Biochemist: Our target is the DUF6197 family protein from Mycobacterium marinum, and the binder is a nanobody. Residues are numbered sequentially along each chain as shown.

Target sequence: MSENTAADVLQALSLAREFLGRQPELPKGEAFKWINHWPCLCIVAAITAVSPTSRIRDGALDATRRALPRRFSRIEDYNDQATISEARELLQRAKDHALAVRVA

Starting nanobody: QVQLVESGGGSVQAGGSLRLSCAASGYTFSNNNVGWFRQAPGKEREGVAALDAEFGVTYYADSVKGRFTVSLDNAKNTVYLQMNSLKPEDTALYYCAAEFPRDDGTRPPGEVGYWGQGTQVTVSA

Backbone model:
């Protein structure tokens, strides 16, 4: 594994943020219907889908958890109350957290 | 004029495989959602598999995960659906679908923009 794993985590967060910006909404709960629409992904699923390895996925999820508002301990709980715009802001804060750890 | 043309449908026994193809004219698949929907008699047209070509993200209905694979050949401007371990419940008319071009800011995000005419897949027990 290259020592650019932190860079790969930042890229996964950037891709997830851009990907969510293409969706009309975040799915809430379990199911979405593919009726004349492309599927939508929740925050966790979007990060998973754009992450090439489980190590990068887990790093991106960890950074995202650290960026949650204090009243939330799980990304999934935040997702169920968030808009696309709020989710994109969360992912931007996650990038900032991941970058700060890298510099240290 | 955008045209999506499906091929590769047919009849197969359960456990068999088929590969569907969708060739586009007047449309380039890169940077958009493209994929496959299906409709069985008396049912709504449901999504089966899709590829967001911009992000390299694939989607599969739960009923087909692990059995179906969507892919894109950019050089041939053709999207494929490889269907393995086919079951009778996979019997349906399969449609190629493509998103409106993403640089059109007047289109709602997430909608299917273009449909093919469909290719029949029949899986006998």

Structural biologist: Everything we say about binding here comes from computed structure predictions; none of it has been measured.

Biochemist: Then take the first design, Val34→Ser/Gly35→Tyr/Tyr59→His/Glu111→Tyr. True or false: with these four replacements, the binder no longer binds the target as well as the reference, which for now is the starting nanobody.

Structural biologist: True; it is predicted to bind much less well, and the reference stays as it was. In the reference, CDR2's Tyr59 lies against the target's Phe19, Pro39 and Leu41, and the backbone of Glu111 in CDR3 hydrogen-bonds to the target's Trp38. Val34 and Gly35, both in CDR1, make only slight contact with Trp38. With all four changed, the model settles on no trustworthy pose, so there are no new contacts to read. Nothing here tells us which replacement does the damage.

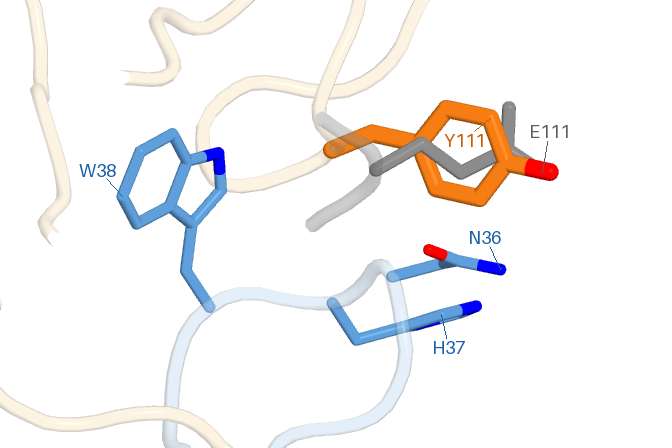
Glu111→Tyr laid onto the earlier design's pose, with the old side chain in gray, the new one in orange and the target's Asn36, His37 and Trp38 in blue. The close-ups each come from a single predicted structure, whose polar contacts are dashed; the text counts only contacts that most of the models share.

Biochemist: Now Tyr59→Val alone, in CDR2. Can this variant out-bind the reference?

Structural biologist: Yes, the predictions say it can, so Val59 is carried forward into a new reference. Tyr59 touched the target's Phe19, Pro39 and Leu41; Val59 gives up Phe19 but keeps the other two. Elsewhere, the binder's Arg45 gains a backbone-to-backbone hydrogen bond with the target's Asn36, and Ala50 now reaches Pro39. A likely reason is that a compact, nonpolar side chain suits the greasy pair Pro39 and Leu41.

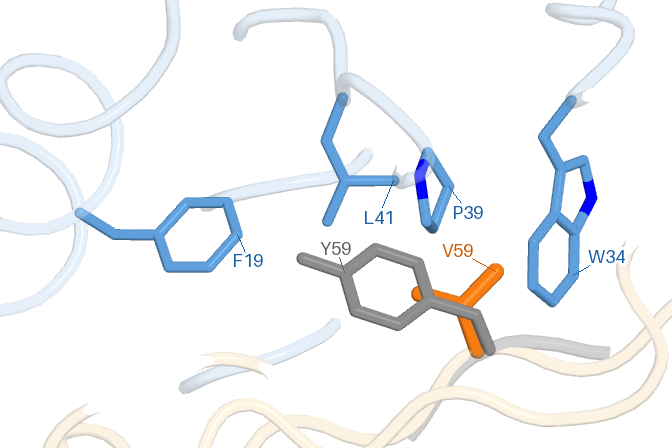
Tyr59→Val, shown with the target's Phe19, Trp34, Pro39 and Leu41.

Biochemist: Next is CDR3, with Pro109→His. Before I put it on the order sheet, tell me: does it hurt binding to the target?

Structural biologist: Yes, predicted binding suffers badly, and Pro109 stays. That proline rests against Pro24, in a loop of the target. His109 loses this contact and only grazes the target's Arg22. The binder's framework also lets go in places: Phe37 leaves Asn36, Glu44 leaves Ile35, and Arg45 loses its hydrogen bond with Asn36. New contacts from Asn33 to Trp38 and from Val59 to Phe32 do not make up for it. The lost Pro24 contact probably matters, since the histidine finds no firm substitute.

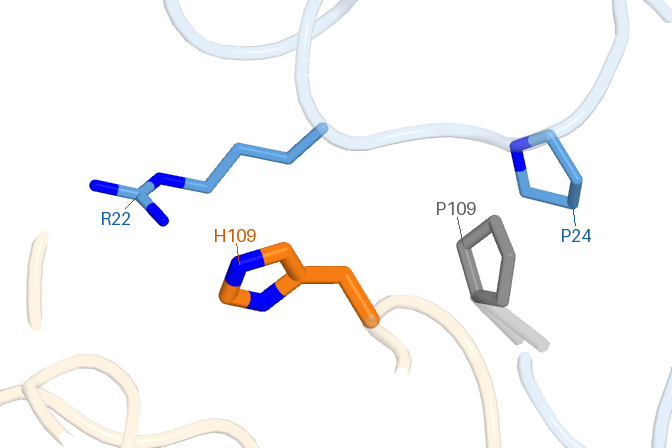
Pro109→His, shown with the target's Arg22 and Pro24.

Biochemist: Back in CDR2, consider Val57→Thr. Is it harmful or helpful to the complex with the target?

Structural biologist: Harmful, by prediction, so Val57 is kept. The valine sits against the target's Phe19 and Ala49. Thr57 keeps Ala49 and picks up Val50, but loses Phe19. Val59 also gains contact with the target's Trp34, without rescuing the design. Threonine is about the size of valine but carries a polar hydroxyl, which finds no hydrogen bond here; that may be the cost.

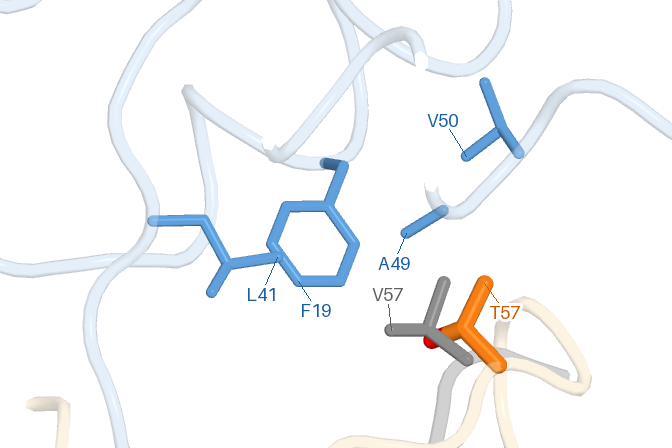
Val57→Thr, shown with the target's Phe19, Leu41, Ala49 and Val50.

Biochemist: Here are four CDR3 replacements together: Ala98→Ser/Glu99→Asp/Gly110→Asn/Val112→Gly. What's the binding verdict?

Structural biologist: Unfavorable: much weaker predicted binding, and the reference is unchanged. Before, Glu99 and Val112 both lie against the target's Trp38, while Gly110 makes backbone hydrogen bonds with His37 and Trp38. Afterward, Ser98, Asp99 and Gly112 hold no steady contact, and Asn110 just brushes Asn36. The whole pose shifts, and Phe37 and Glu44 in the framework lose contacts too. Shortening two side chains that reach Trp38 could well contribute, but the four changes can't be separated.

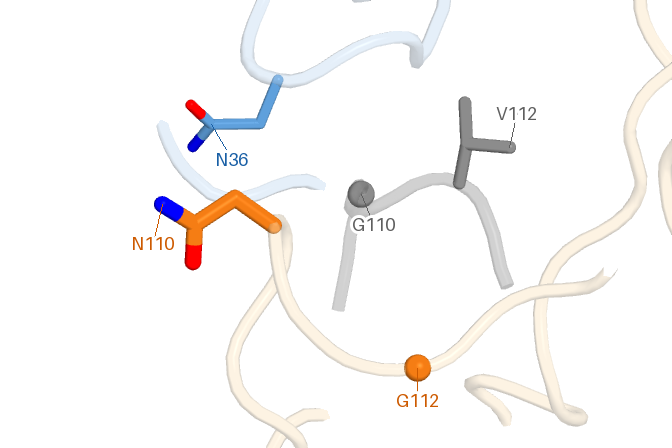
Gly110→Asn and Val112→Gly, with the old binder laid onto the new pose and the target's Asn36 shown.

Biochemist: In CDR1, Asn33 lies against the target's Trp38. Would Asn33→Leu strengthen how the binder grips the target?

Structural biologist: No, it is predicted to weaken the grip, so Asn33 remains. Leu33 still sits against Trp38, and no other listed contact changes. The contacts therefore don't explain the loss, and I would not build a rule on it.

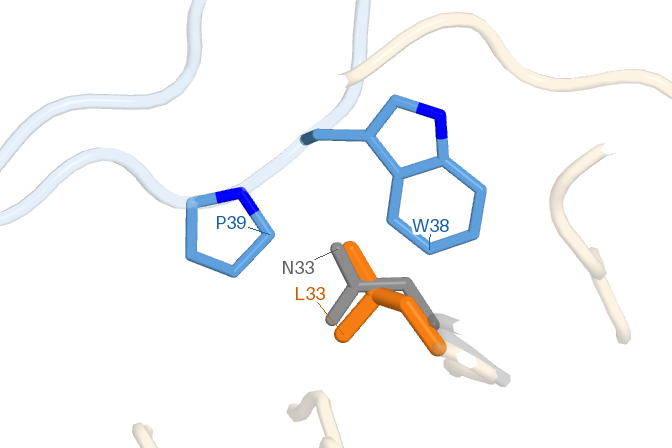
Asn33→Leu, shown with the target's Trp38 and Pro39.

Biochemist: Ala97 is a small CDR3 residue, also against Trp38. True or false: with Ala97→Asp, the binder no longer binds the target as well as the reference.

Structural biologist: True; the modelled binding is much weaker, and Ala97 stays. Asp97 leaves Trp38 and makes only passing contact with His37. Val59, Arg45 and Pro109 each pick up a new neighbor on the target, but the framework's Phe37 loses both Asn36 and Trp38, and Glu44 loses Ile35. The plausible reading is that a charged side chain is a poor partner for Trp38's large aromatic surface.

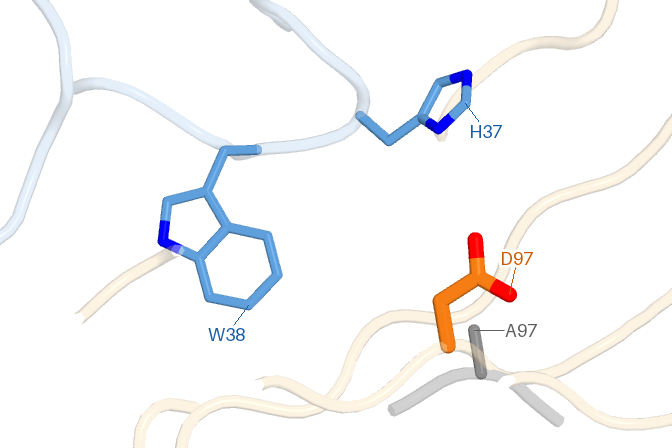
Ala97→Asp, shown with the target's His37 and Trp38.

Biochemist: Now a set spread over three loops: Val34→Thr/Val57→Ala/Pro109→Ala/Val112→Phe. Can this variant out-bind the reference?

Structural biologist: No, it falls short in the predictions, and none of the four is kept. Phe112 does gain surface, touching the target's His37, Trp38 and Pro39 where Val112 touched only Trp38. But Ala57 keeps Phe19 and loses Ala49, Ala109 has only a weak hold on Pro24, and Thr34 loses its slight contact with Trp38. The pose shifts as well, pulling Phe37 and Glu44 off their target contacts. Trimming positions 57 and 109 may cost more than the larger residue 112 returns, though the set doesn't prove it.

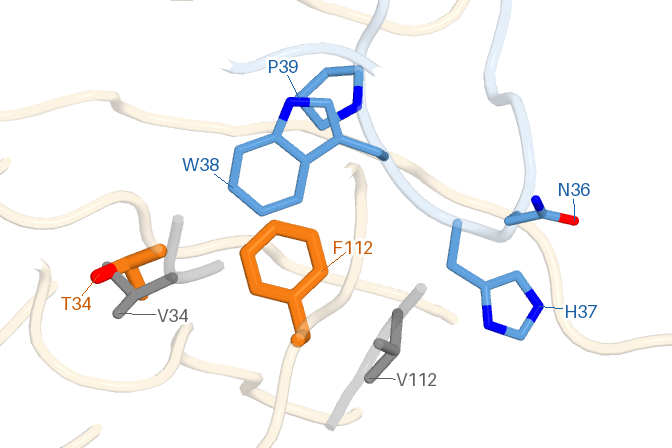
Val112→Phe and Val34→Thr, shown with the target's Asn36, His37, Trp38 and Pro39.

Biochemist: Next, Asn33→Leu/Gly35→Phe/Ala50→Phe/Glu99→Val. Before I put this one on the order sheet, tell me: does it hurt binding to the target?

Structural biologist: Yes, predicted binding suffers severely, and the reference stands. There, Ala50 in CDR2 nestles against the target's Trp34, Trp38 and Pro39, while Asn33 and Glu99 lie against Trp38 and Gly35 just reaches it. The new design yields no pose worth trusting. Two added phenylalanines may be too bulky for this crowded area, but that is a guess about a combination, not a finding about either one.

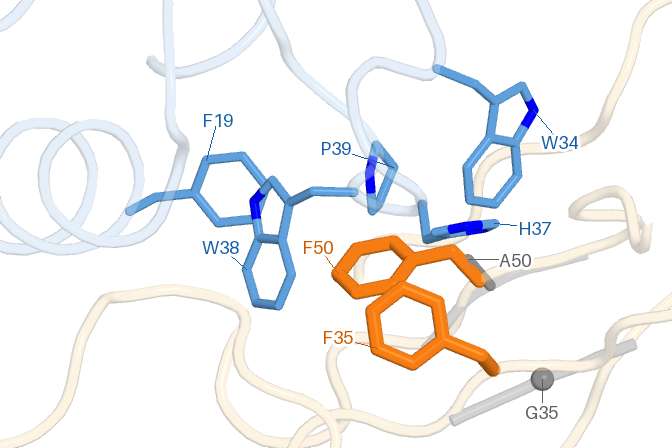
Ala50→Phe and Gly35→Phe, shown with the target's Phe19, Trp34, His37, Trp38 and Pro39.

Biochemist: Val112→Thr changes little in size. Is it harmful or helpful to the complex with the target?

Structural biologist: Harmful, and by a wide predicted margin, so Val112 is retained. The valine rests on the target's Trp38; Thr112 holds nothing steadily. Phe37, Glu44 and Arg45 in the framework also lose their contacts with Asn36 and Ile35, and a new touch between Val59 and Phe32 doesn't compensate. With size nearly constant, the likely culprit is polarity: Trp38 seems to prefer a nonpolar partner here.

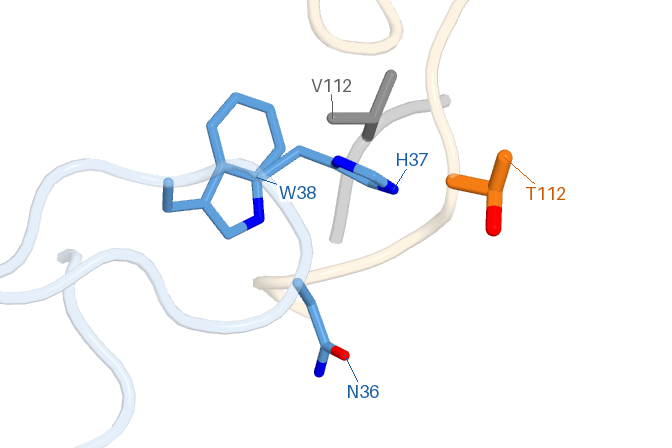
Val112→Thr, shown with the target's Asn36, His37 and Trp38.

Biochemist: Ala98, in CDR3, has only slight contact with Trp38. What's the binding verdict on Ala98→Glu?

Structural biologist: Unfavorable: much weaker binding is predicted, and Ala98 stays. Glu98 has no steady contact with the target, and the same framework contacts to Asn36 and Ile35 disappear. The direct contact lost is small, so it hardly accounts for a drop this large. A long, charged side chain may simply be hard to accommodate at this spot.

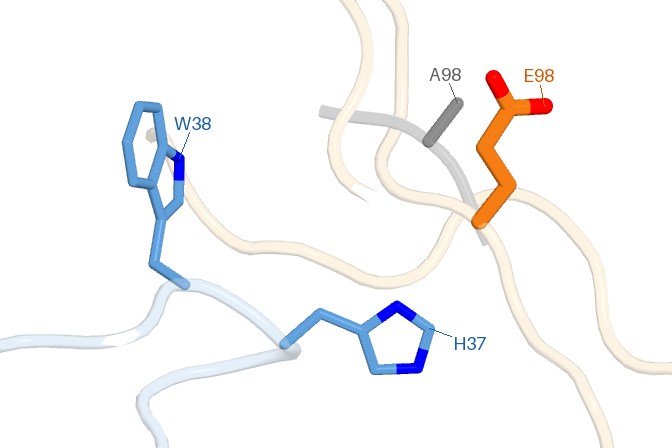
Ala98→Glu, shown with the target's His37 and Trp38.

Biochemist: Return to CDR1 with Asn33→Tyr. Would it strengthen how the binder grips the target?

Structural biologist: No, predicted binding stays roughly where it was, so the reference keeps Asn33. Tyr33 is busy: its side chain hydrogen-bonds to the backbone of the target's His37 and it lies against Trp38 and Pro39. The pose shifts, giving Glu99 a salt bridge with the target's Arg22 and Gly110 a backbone hydrogen bond to the same residue. Meanwhile Phe37 loses Asn36 and Trp38, and Glu44 loses Ile35. Gains and losses appear to cancel.

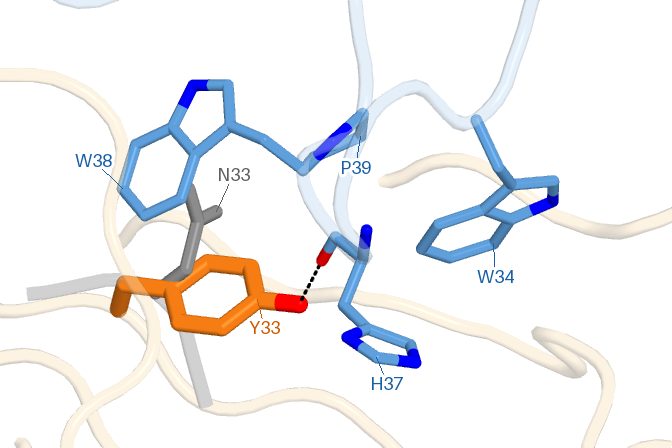
Asn33→Tyr, shown with the target's Trp34, His37, Trp38 and Pro39.

Biochemist: In CDR2, Asp52 lies against Phe19, on a target helix. True or false: with Asp52→Phe, the binder no longer binds the target as well as the reference.

Structural biologist: False; it is predicted to bind better, and Phe52 joins Val59 in the new reference. Phe52 keeps Phe19 and adds Pro39. There are small debits: the binder's Glu54 now sits near the like-charged Glu18, and Arg102 no longer touches Arg22. An aromatic, nonpolar side chain presumably suits Phe19 and Pro39 better than a charged one.

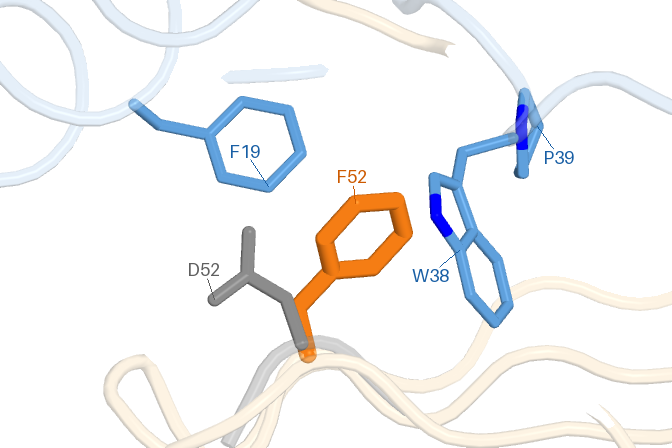
Asp52→Phe, shown with the target's Phe19, Trp38 and Pro39.

Biochemist: With Phe52 in place, let me ask about Val57→Thr again. Can this variant out-bind the reference?

Structural biologist: No, it falls well short in the predictions, and Val57 stays. In this reference the valine touches the target's Ala49 and Val50; Thr57 retains only Ala49. Once more the hydroxyl finds no hydrogen bond, so a polar group probably replaces nonpolar contact without repayment.

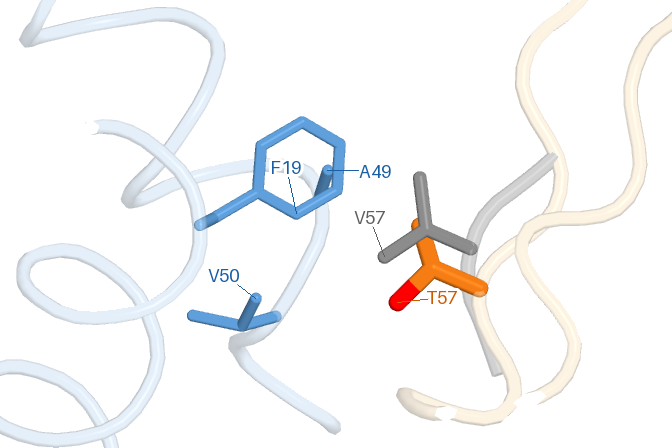
Val57→Thr in the Phe52 background, shown with the target's Phe19, Ala49 and Val50.

Biochemist: Another foursome: Asn33→Ile/Phe55→Tyr/Gly110→Trp/Val112→Met. Before I put it on the order sheet, tell me: does it hurt binding to the target?

Structural biologist: Yes, binding is expected to suffer, and the reference is unchanged. CDR2's Phe55 touches the target's Leu15, Glu18, Phe19 and Arg22; Tyr55 keeps only Leu15 and Phe19. Trp110 reaches Pro24 and Trp38, but Gly110's backbone hydrogen bonds are gone. Ile33 gains neighbors, Met112 keeps His37 and Trp38, and Glu99 forms a salt bridge with Arg22. The pose also shifts, at the expense of Phe37 and Glu44. More contact at some positions evidently isn't enough, and no single replacement can be blamed.

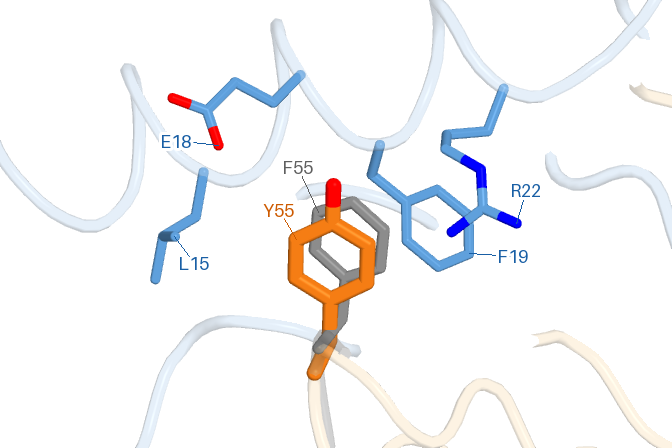
Phe55→Tyr, shown with the target's Leu15, Glu18, Phe19 and Arg22.

Biochemist: Glu54, in CDR2, has a salt bridge with the target's Arg22 but lies close to Glu18. Is Glu54→Arg harmful or helpful to the complex?

Structural biologist: Harmful; the predicted loss is large, and Glu54 stays. Arg54 turns the arrangement around, with a salt bridge to Glu18 and a like charge near Arg22. Glu99 picks up a salt bridge with Arg22 and Asn31 a backbone hydrogen bond to it, yet Phe37 and Glu44 lose their framework contacts. Repulsion from Arg22 is a reasonable suspect.

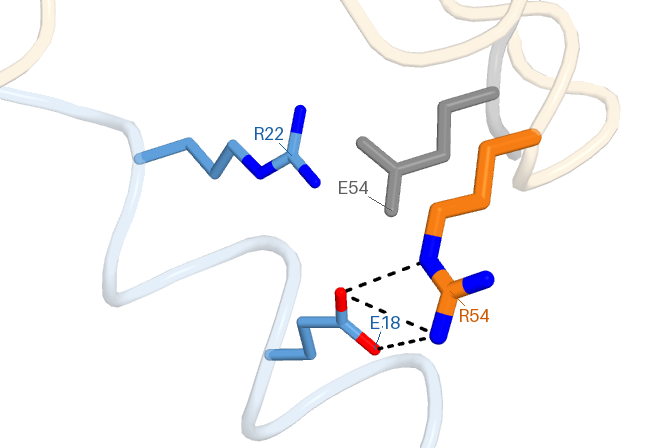
Glu54→Arg, shown with the target's Glu18 and Arg22.

Biochemist: What's the binding verdict on Asn33→Glu/Phe52→Asp/Val59→Tyr/Pro109→Tyr?

Structural biologist: Unfavorable: far weaker predicted binding, with no dependable pose, so the reference holds. Two of these restore starting residues: Asp52 in place of the phenylalanine that touches the target's Phe19 and Pro39, and Tyr59 in place of the valine on Pro39 and Leu41. Undoing those two would be expected to cost something, but the shares of Glu33 and Tyr109 remain unknown.

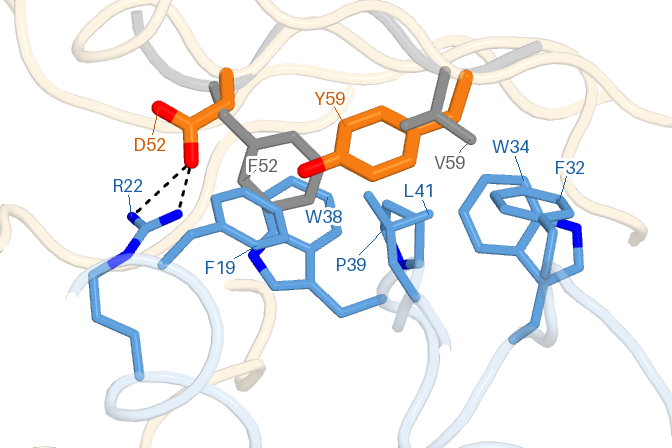
Val59→Tyr and Phe52→Asp, shown with the target's Phe19, Arg22, Phe32, Trp34, Trp38, Pro39 and Leu41.

Biochemist: In CDR3, would Glu111→Val strengthen how the binder grips the target?

Structural biologist: No, predicted binding stays roughly where it was, and Glu111 is kept. The backbone hydrogen bond from residue 111 to the target's Trp38 is lost, leaving light touches on His37 and Trp38. The close approach of Glu54 to Glu18 also disappears. Since Glu111 made its contact through its backbone, its charged side chain was perhaps contributing little.

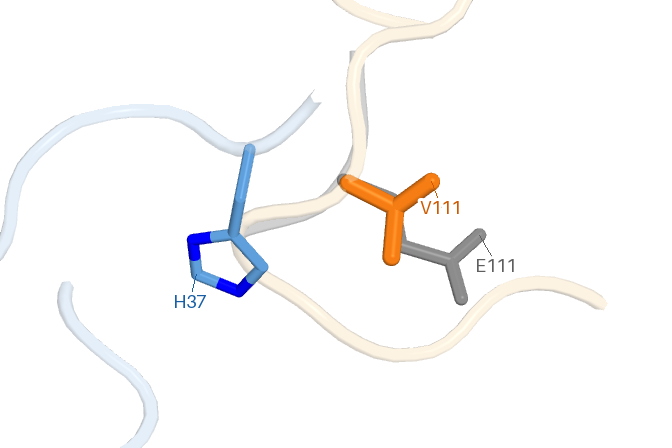
Glu111→Val, shown with the target's His37.

Biochemist: Now Asn33→Ala/Ala50→Met/Val57→Thr/Pro109→His. True or false: with these four, the binder no longer binds the target as well as the reference.

Structural biologist: False; it is predicted to bind better, and all four are carried forward. Ala33 still lies on the target's Trp38. Met50 keeps Pro39 but gives up Trp34 and Trp38. Thr57 now hydrogen-bonds through its side chain to the backbone of Ala49, and His109 touches Gln23 and Pro24. The pose shifts: Glu99 gains a salt bridge with Arg22, while Phe37 and Glu44 lose contacts. Threonine 57 and histidine 109 each fell short alone; here both find partners they lacked before, which may be why they are tolerated. The credit belongs to the set.

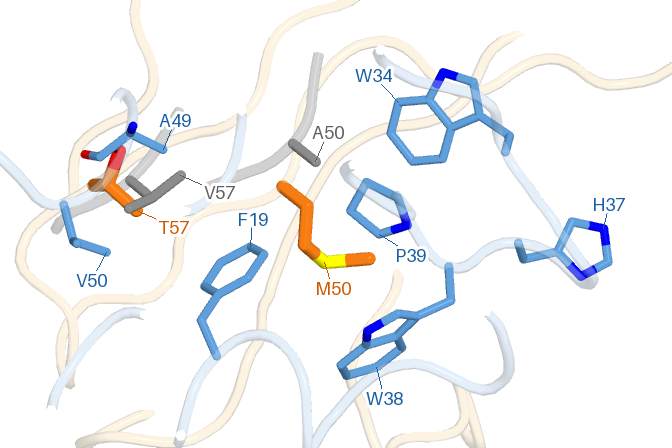
Ala50→Met and Val57→Thr, shown with the target's Phe19, Trp34, His37, Trp38, Pro39, Ala49 and Val50.

Biochemist: So which design is the overall best?

Structural biologist: That one, carrying Val59, Phe52, Ala33, Met50, Thr57 and His109. It is predicted to bind far better than the starting nanobody, with a confident modelled interface.

Final nanobody: QVQLVESGGGSVQAGGSLRLSCAASGYTFSNNAVGWFRQAPGKEREGVAMLFAEFGTTVYADSVKGRFTVSLDNAKNTVYLQMNSLKPEDTALYYCAAEFPRDDGTRPHGEVGYWGQGTQVTVSA

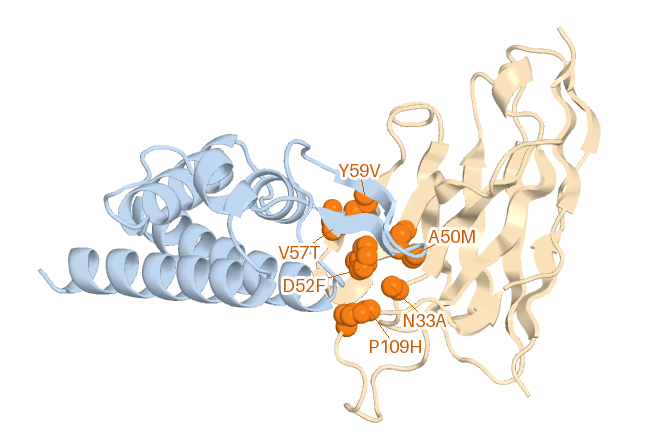
The whole final complex, with the target in pale blue, the binder in pale orange and the side chains that differ from the start as orange spheres.

Biochemist: What, then, does this target want from a binder?

Structural biologist: The predictions favor a nonpolar CDR2 set against Phe19, Pro39 and Leu41. Position 52 wants an aromatic such as phenylalanine rather than aspartate, and position 59 a compact valine rather than tyrosine. Phe55 is worth keeping, though its only replacement came in a group. Position 50 accepts alanine or, within the winning set, methionine.

Charge matters beside Arg22. Keep an acid at position 54, since arginine there is costly, and keep Glu99, which forms a second salt bridge with Arg22 in the final model.

Around Trp38 and His37, CDR3 favors small or nonpolar residues: alanine at 97 and 98, without added acids, and valine at 112, not threonine. Position 111 looks tolerant, at least of valine. Position 33 follows no simple rule: leucine is worse, tyrosine neutral, and alanine acceptable in the best set.

Positions 57 and 109 depend on context. Valine and proline are the safer choices when only one is changed; threonine and histidine pay off only in the final combination, where threonine bonds to Ala49 and histidine reaches Pro24. Above all, avoid placing a polar or charged group against the nonpolar surface unless it gains a partner there.